# Fitting a minibinder to a lipocalin-like domain

A protein surface that mixes acidic side chains, exposed hydrophobic groups and open backbone poses a chemical problem: a binder must cover the nonpolar patches without stranding polar groups away from water. The target here, a lipocalin-like domain-containing protein from the Chryseobacterium group, offered such a surface. All structures and binding outcomes below were predicted from computed models, not measured.

Target sequence: MMKILICSILFFLLFQRFNAQEKIELKFDGLYQTKCVFEKDEIEGTNYFIRFYPNGNVIEVGTGCDATPQDLESWFNLNSKDISIGNYKLKNKKISFQTKSIAGEVNYKGKILDENTIVLKSHSLINGNRDRHNYYFVK

Starting minibinder, 84 residues: MIKYVLISDAAAFPGQRVRAKYNPEKKTVEITVILKTLDGKEVSKTDIVEVNPEEEPAKFTLKIPVSDDGEVIPIIIELRRRER

The predicted pose of the binder on its target:
């Protein structure tokens, strides 16, 4: 009796620890925002905002650094023609997608870093530029 | 004081630069876009847009010529009015 109870408690504790490691997910109820990005010799910068959707869509928008998520409500619209939109894949915390806009295509690859942070590398097929940014979740 | 926030579909232009200068006397915004082409050149275009504070945010397409044979890169831009 005592030995069986102790084994059951130890198994339960191991099971609890095992399950806790699978809770880092993409968030869908807000935006992922960069810090202000400056080009060399520029006094004004750019923010990038991404929204992931449960249906597999993804939208990205670029702004001046003083934009807020509230300024962008009409841009994060799956029915709009004026957006950069794609479909993402997520497997083992790795994210990949391509966005398409009137200007062309951009490839993204990266991963979930923590509860509120992703990192993406970008390769623009429009102009060949490559970048790497951290995106932080905001509501 | 009325300010305009610049928003674009330019999700794709790492290294691109978009600048906006508001002129309150003329009620215009001067927009300059600077981007790299695939061959590493920088190209730029400046446009002047009238803004009407009584209307919805201005959204428009700026077409940036990038070659002598008529190739362009289109950019969709919105100027959103911000109060104070």
């Amino acid at each position: 009796m005592m030995k069986i109870l102790i084994c059951s408690i130890l198994f339960f504790l191991l099971f609890q620890r095992f399950n806790a490691q699978e809770k880092i997910e993409l968030k869908f109820d807000g935006l992922y925002q960069t810090k202000c990005v400056f080009e060399k010799d520029e006094i004004e910068g750019t923010n990038y905002f991404i929204r992931f959707y449960p249906n597999g869509n993804v939208i990205e928008v670029g702004t001046g650094c003083d934009a807020t998520p509230q300024d962008l409500e009409s841009w994060f619209n799956l029915n709009s023609k004026d957006i950069s939109i794609g479909n993402y894949k997520l497997k083992n915390k790795k994210i990949s997608f391509q966005t398409k806009s009137i200007a062309g295509e951009v490839n993204y690859k990266g991963k979930i870093l923590d509860e509120n942070t992703i990192v993406l590398k970008s390769h623009s097929l429009i102009n060949g530029n490559r970048d790497r940014h951290n995106y932080y979740f905001v509501k | 004081m009325i300010k305009y926030v610049l928003i674009s579909d330019a999700a794709a232009f790492p290294g691109q630069r978009v600048r906006a200068k508001y002129n309150p006397e003329k009620k215009t915004v001067e927009i300059t876009v600077i981007l790299k082409t695939l061959d590493g050149k920088e190209v730029s275009k400046t446009d002047i847009v009238e803004v009407n504070p009584e209307e919805e945010p201005a959204k428009f397409t700026l077409k940036i010529p990038v070659s002598d044979d008529g190739e362009v890169i289109p950019i969709i831009i919105e100027l959103r009015r911000r109060e104070r």

In the starting model, the binder's first strand paired with the target backbone at G62 and G64. Its sixth strand ran past target D71, W75 and I102, while its loops reached target I126. Each step mutated the current lead, the best design up to that point.

## Step 1: G15S and E78L

For the G15S/E78L variant, the predicted strength of binding shrank. In a binder loop, serine 15 rested against target E39, which glycine had only grazed. In strand 6, leucine 78 still touched target W75 but lacked glutamate's hydrogen bond to it. That loss was a plausible cause, although the paired mutations could not be separated. The starting design remained the lead.

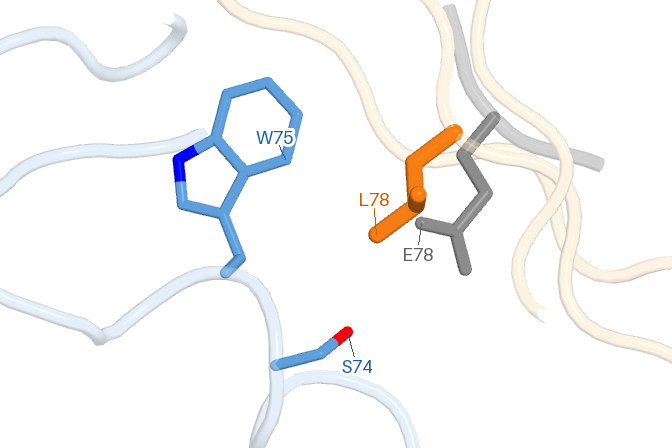
E78L beside target S74 and W75, with the old side chain gray, the new one orange and target residues blue. The close-ups each come from a single predicted structure, whose polar contacts are dashed; the text goes by what most predictions agree on, which may be fewer bonds.

## Step 2: R19N and I73M

The binder was changed by R19N and I73M, with no net effect on predicted binding. Asparagine 19, in strand 2, gave up arginine's salt bridge to target E42. Methionine 73, in strand 6, kept contact with target I126 and also reached A103. The changes may have cancelled, or both may have mattered little. Neither was kept.

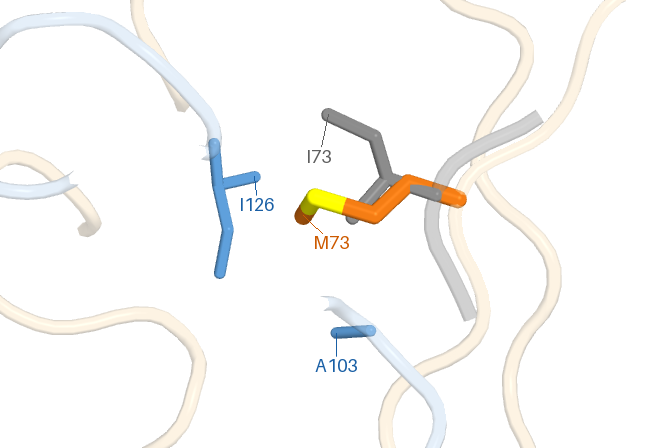
I73M with target A103 and I126.

## Step 3: F13L

The affinity prediction for F13L was an improvement over the current lead. Phenylalanine in this binder loop had touched target A103 and I126, whereas leucine retained only I126. Binder K59 also lost its salt bridge to target D82, so the contacts did not explain the gain. Perhaps the smaller hydrophobic side chain fitted more comfortably. This variant became the lead.

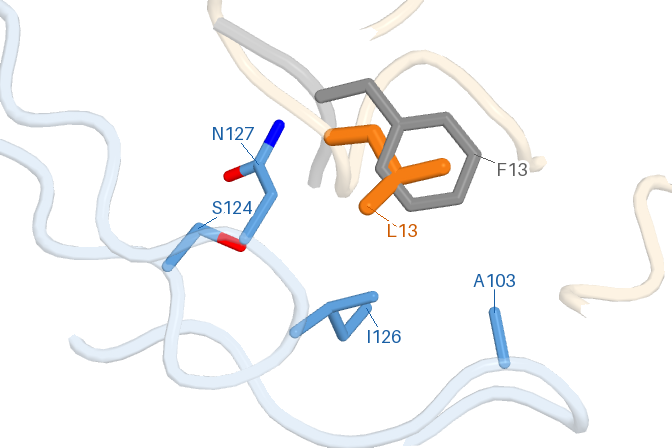
F13L with target A103, S124, I126 and N127.

## Step 4: L13N and K59N

With L13N and K59N, modelled binding worsened. Asparagine 13 stayed against target I126 and added a hydrogen bond to S124, while asparagine 59, in strand 5, lost lysine's contacts with target W75 and D82. Either a polar amide beside isoleucine or the shorter, uncharged residue at 59 could have been responsible. Both mutations were discarded.

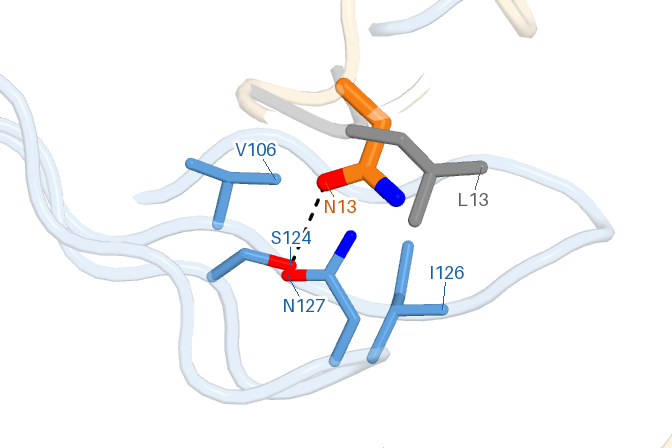
L13N with target V106, S124, I126 and N127.

## Step 5: E78F

For the E78F variant, predicted binding strength fell sharply. Phenylalanine lay against target W75 and D82 but could not reproduce glutamate's hydrogen bond to W75. A tryptophan offers a polar NH as well as a nonpolar face, and the result suggested that satisfying this donor mattered more than supplying another ring. E78 was retained.

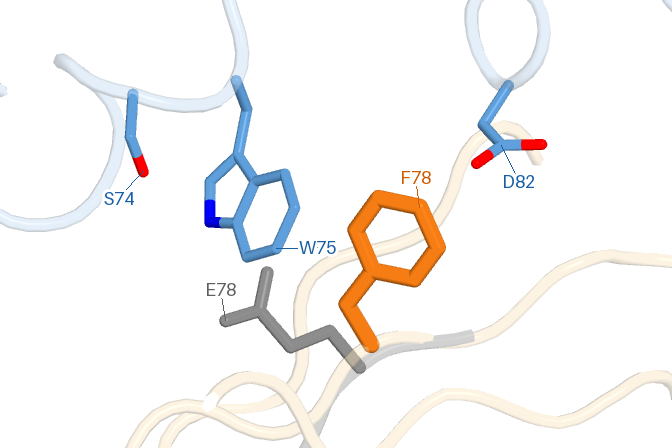
E78F with target S74, W75 and D82.

## Step 6: A20H and L38F

The binder received A20H and L38F, and what followed was enhanced predicted binding. Histidine 20, in strand 2, kept the backbone hydrogen bond to target E44 and added one through its side chain. In a binder loop, phenylalanine 38 extended leucine's coverage of target I126 and N127 to L125 and G128. Either could have helped, and both joined F13L in the new lead.

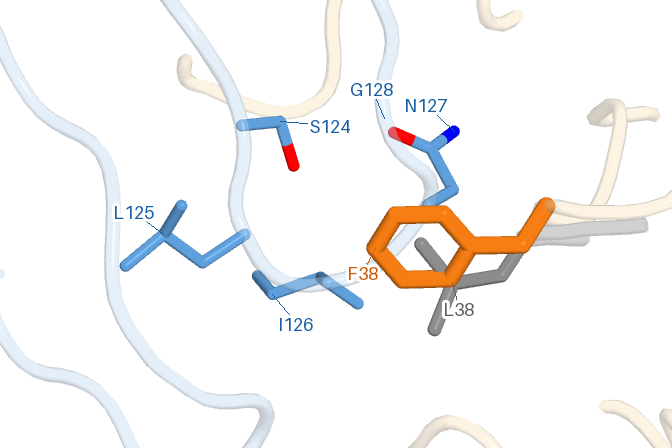
L38F with target S124, L125, I126, N127 and G128.

## Step 7: P74L

The affinity prediction for P74L was a decline from the current lead. Proline, in strand 6, had nestled against target I102 and A103. Leucine kept the I102 contact but met A103 through a backbone hydrogen bond instead. Proline's rigid ring may have held a useful local shape that the new bond could not make up for. P74 stayed.

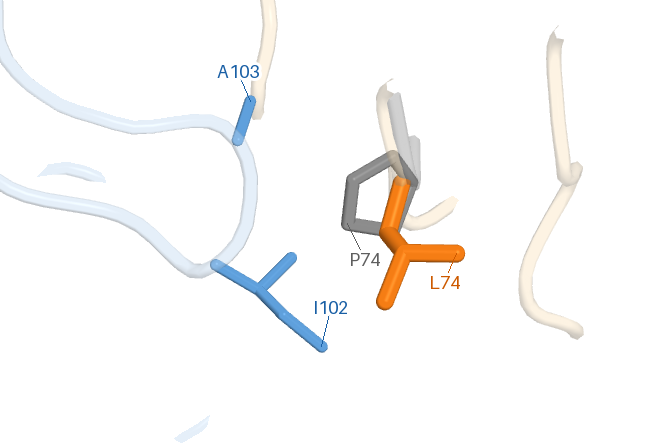
P74L with target I102 and A103.

## Step 8: H20A and F38K

When H20A and F38K were introduced, modelled binding worsened greatly. Alanine 20 lost the hydrogen bonds to target E44, and lysine 38 touched only N127 of the target loop that phenylalanine had covered. A flexible, charged chain was probably a poor substitute for a ring beside L125 and I126, but the two losses were again inseparable. The lead kept H20 and F38.

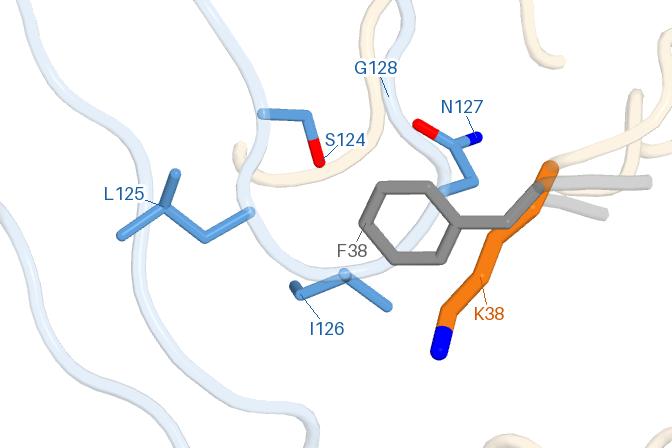
F38K with target S124, L125, I126, N127 and G128.

## Step 9: L6E and E78F

For the L6E/E78F variant, the expected strength of binding dropped steeply. Glutamate 6 preserved strand 1's pairing with target G64 and added a side-chain hydrogen bond to that residue's backbone. Phenylalanine 78 again forfeited the bond to target W75. E78F alone had caused a large predicted loss in an earlier lead, so L6E need not have been harmful. Neither was adopted.

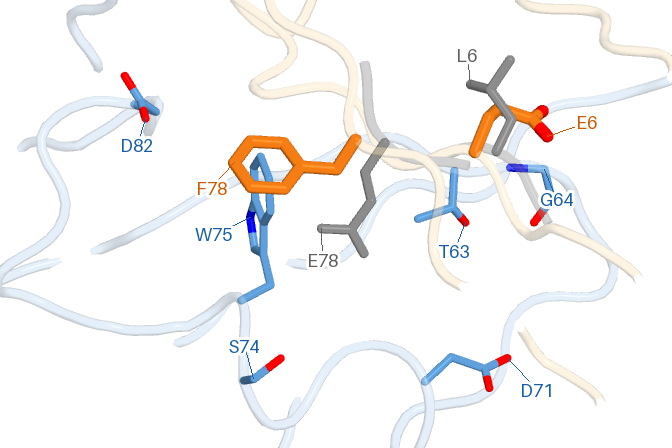
L6E and E78F with target T63, G64, D71, S74, W75 and D82.

## Step 10: A12L and K59R

Changing the binder by A12L and K59R had no net effect on predicted binding. Loop position 12 remained at the fringe of the interface. Arginine 59 preserved lysine's contact with target W75 and salt bridge to D82, adding hydrogen bonds to target S74 and S80. Binder A11, however, lost its contacts with target Y48, E60 and V61, possibly offsetting any gain. The lead was unchanged.

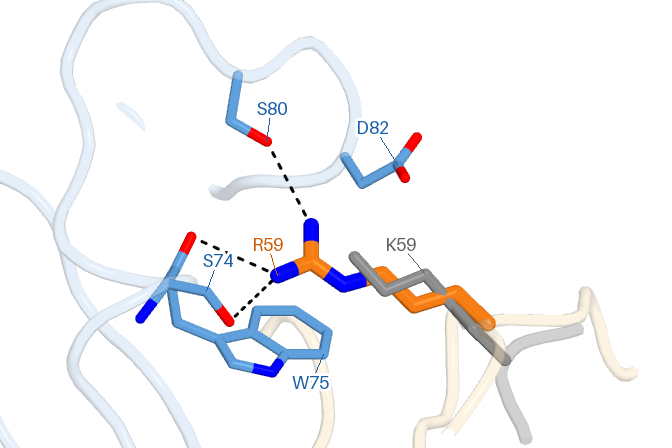
K59R with target S74, W75, S80 and D82.

## Step 11: D9N

The affinity predicted for D9N did not depart from that of the current lead. Asparagine in this binder loop kept the contact with target I83 and the backbone hydrogen bond to S84, and also touched W75. Because that bond used the binder's main chain, aspartate's charge appeared dispensable. The mutation was not carried forward.

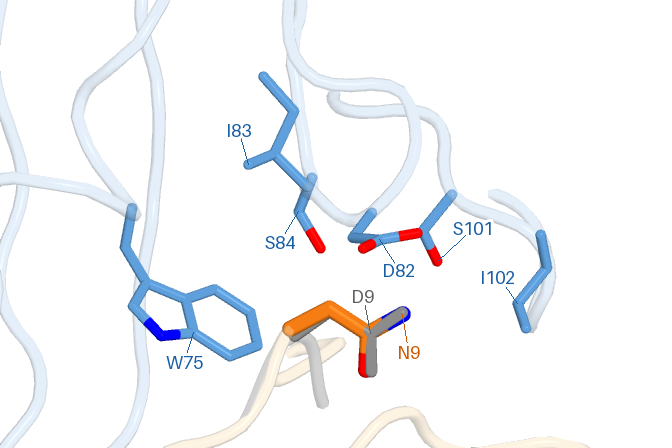
D9N with target W75, D82, I83, S84, S101 and I102.

## Step 12: S8M

With S8M, modelled binding held. Methionine maintained strand 1's backbone hydrogen bond to target G62 and added nonpolar contact there, while binder A11 slipped from target E60 and V61. Strand pairing relies on main-chain atoms, which probably explained the tolerance for so different a side chain. The lead kept S8.

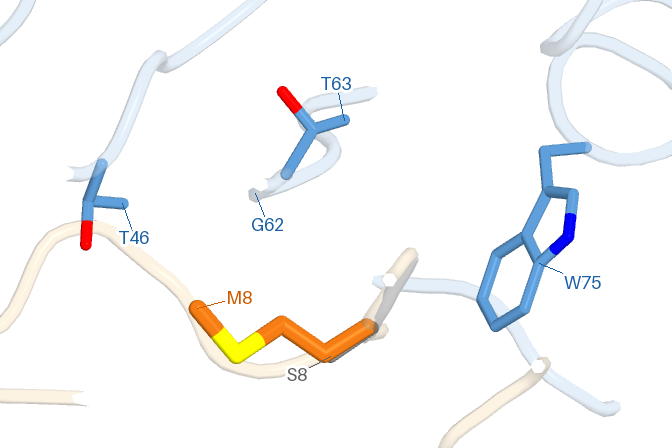
S8M with target T46, G62, T63 and W75.

## Step 13: D9N and P14S

For the D9N/P14S variant, the predicted strength of binding persisted. Asparagine 9 now only brushed target I83 and S84. Serine 14, in the same loop, gave up proline's close fit against target S124, N129, R130 and D131, along with the backbone hydrogen bond to N129. These losses left the steady outcome unexplained. Neither mutation was kept.

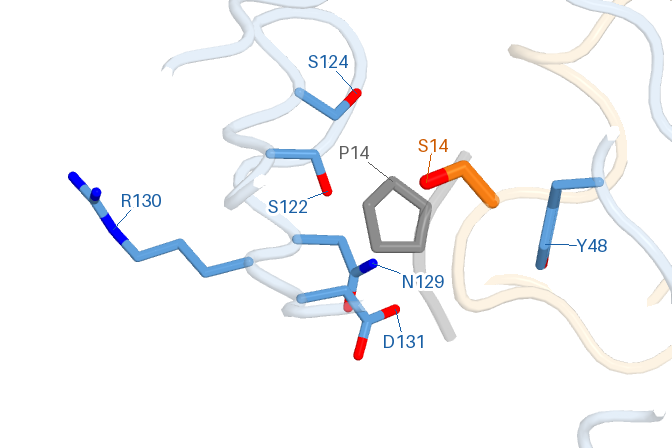
P14S with target Y48, S122, S124, N129, R130 and D131.

## Step 14: E78L

The binder was changed by E78L alone, and a large impairment of predicted binding followed. Leucine touched target W75 without hydrogen bonding to it. Binder K59 also lost contact with W75, and binder I7 with target D71. Both hydrophobic replacements at 78 had now scored poorly in isolation, supporting the inference that glutamate's polar interaction anchored this region. E78 remained.

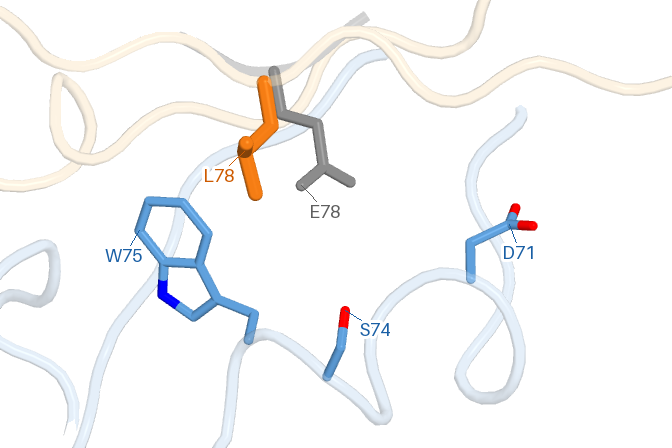
E78L with target D71, S74 and W75.

## Step 15: N23D

The affinity prediction for N23D matched the current lead. Neither residue at this strand 2 position made a lasting contact with the target, which probably explained why the added charge mattered little. Hydrogen bonds from binder D9 to target S84 and from binder R80 to target D71 disappeared without evident cost. N23 was retained.

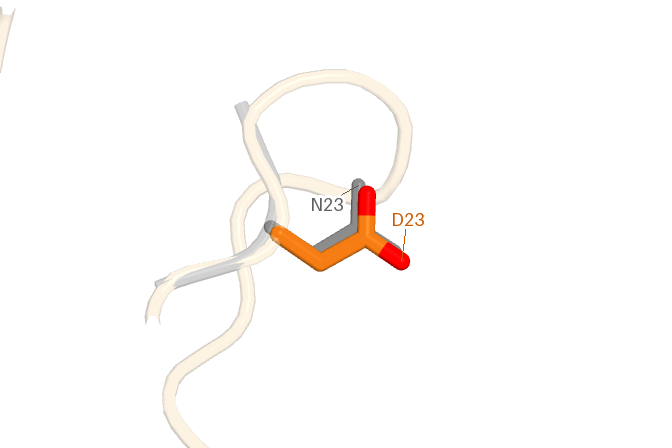
N23D, with no target residue near enough to be drawn.

## Step 16: R80K

With R80K, modelled binding was maintained. Lysine, in strand 6, reproduced arginine's contact with target D71 and its hydrogen bond to that residue's backbone. Either long, basic side chain apparently suited the position. The lead stayed as it was.

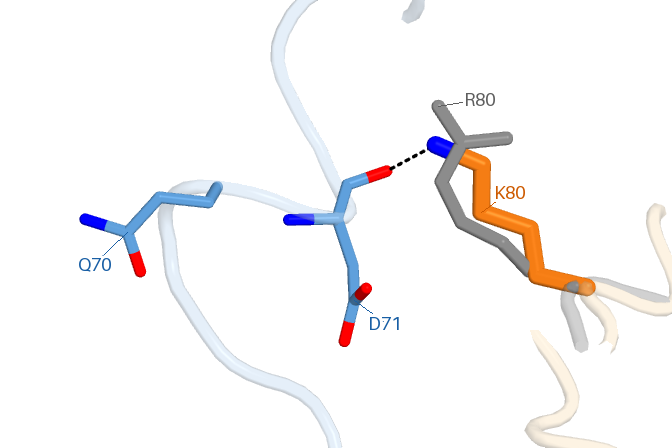
R80K with target Q70 and D71.

## What the predictions favored

The best design was the lead from step 6, carrying F13L, A20H and L38F. Its modelled interface was confident, and its predicted binding was far better than that of the starting design.

Final sequence: MIKYVLISDAAALPGQRVRHKYNPEKKTVEITVILKTFDGKEVSKTDIVEVNPEEEPAKFTLKIPVSDDGEVIPIIIELRRRER

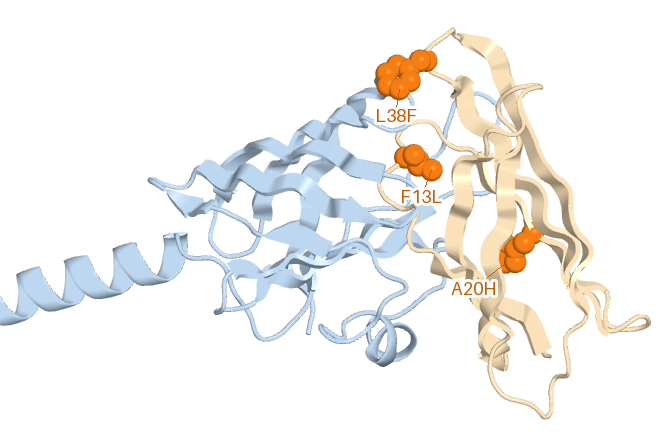
The final complex, with the target pale blue, the binder pale orange and side chains that differ from the start as orange spheres.

The clearest preference was for glutamate at binder position 78, hydrogen bonded to target W75. Near target I126, the predictions favored leucine over phenylalanine at binder position 13. They also favored the combination of an aromatic ring at 38, covering target L125 to G128, and histidine at 20, bonded to target E44. Proline at 74 suited target I102 and A103.

Around these sites, binder positions 6 and 8 supplied backbone pairing with target G64 and G62, and the untested binder I7 contacted target L72 and W75. Lysine or arginine served at binder position 59, facing target D82, and at 80, facing target D71. Binder positions 8, 9 and 23 tolerated the replacements tried.

The predictions argued most strongly against hydrophobic residues at binder position 78 and against removing H20 and F38 together. Leucine at 74 and paired asparagines at 13 and 59 were also disfavored. At this site, an added contact did not reliably improve predicted binding, least of all when it came at the cost of the hydrogen bond to target W75.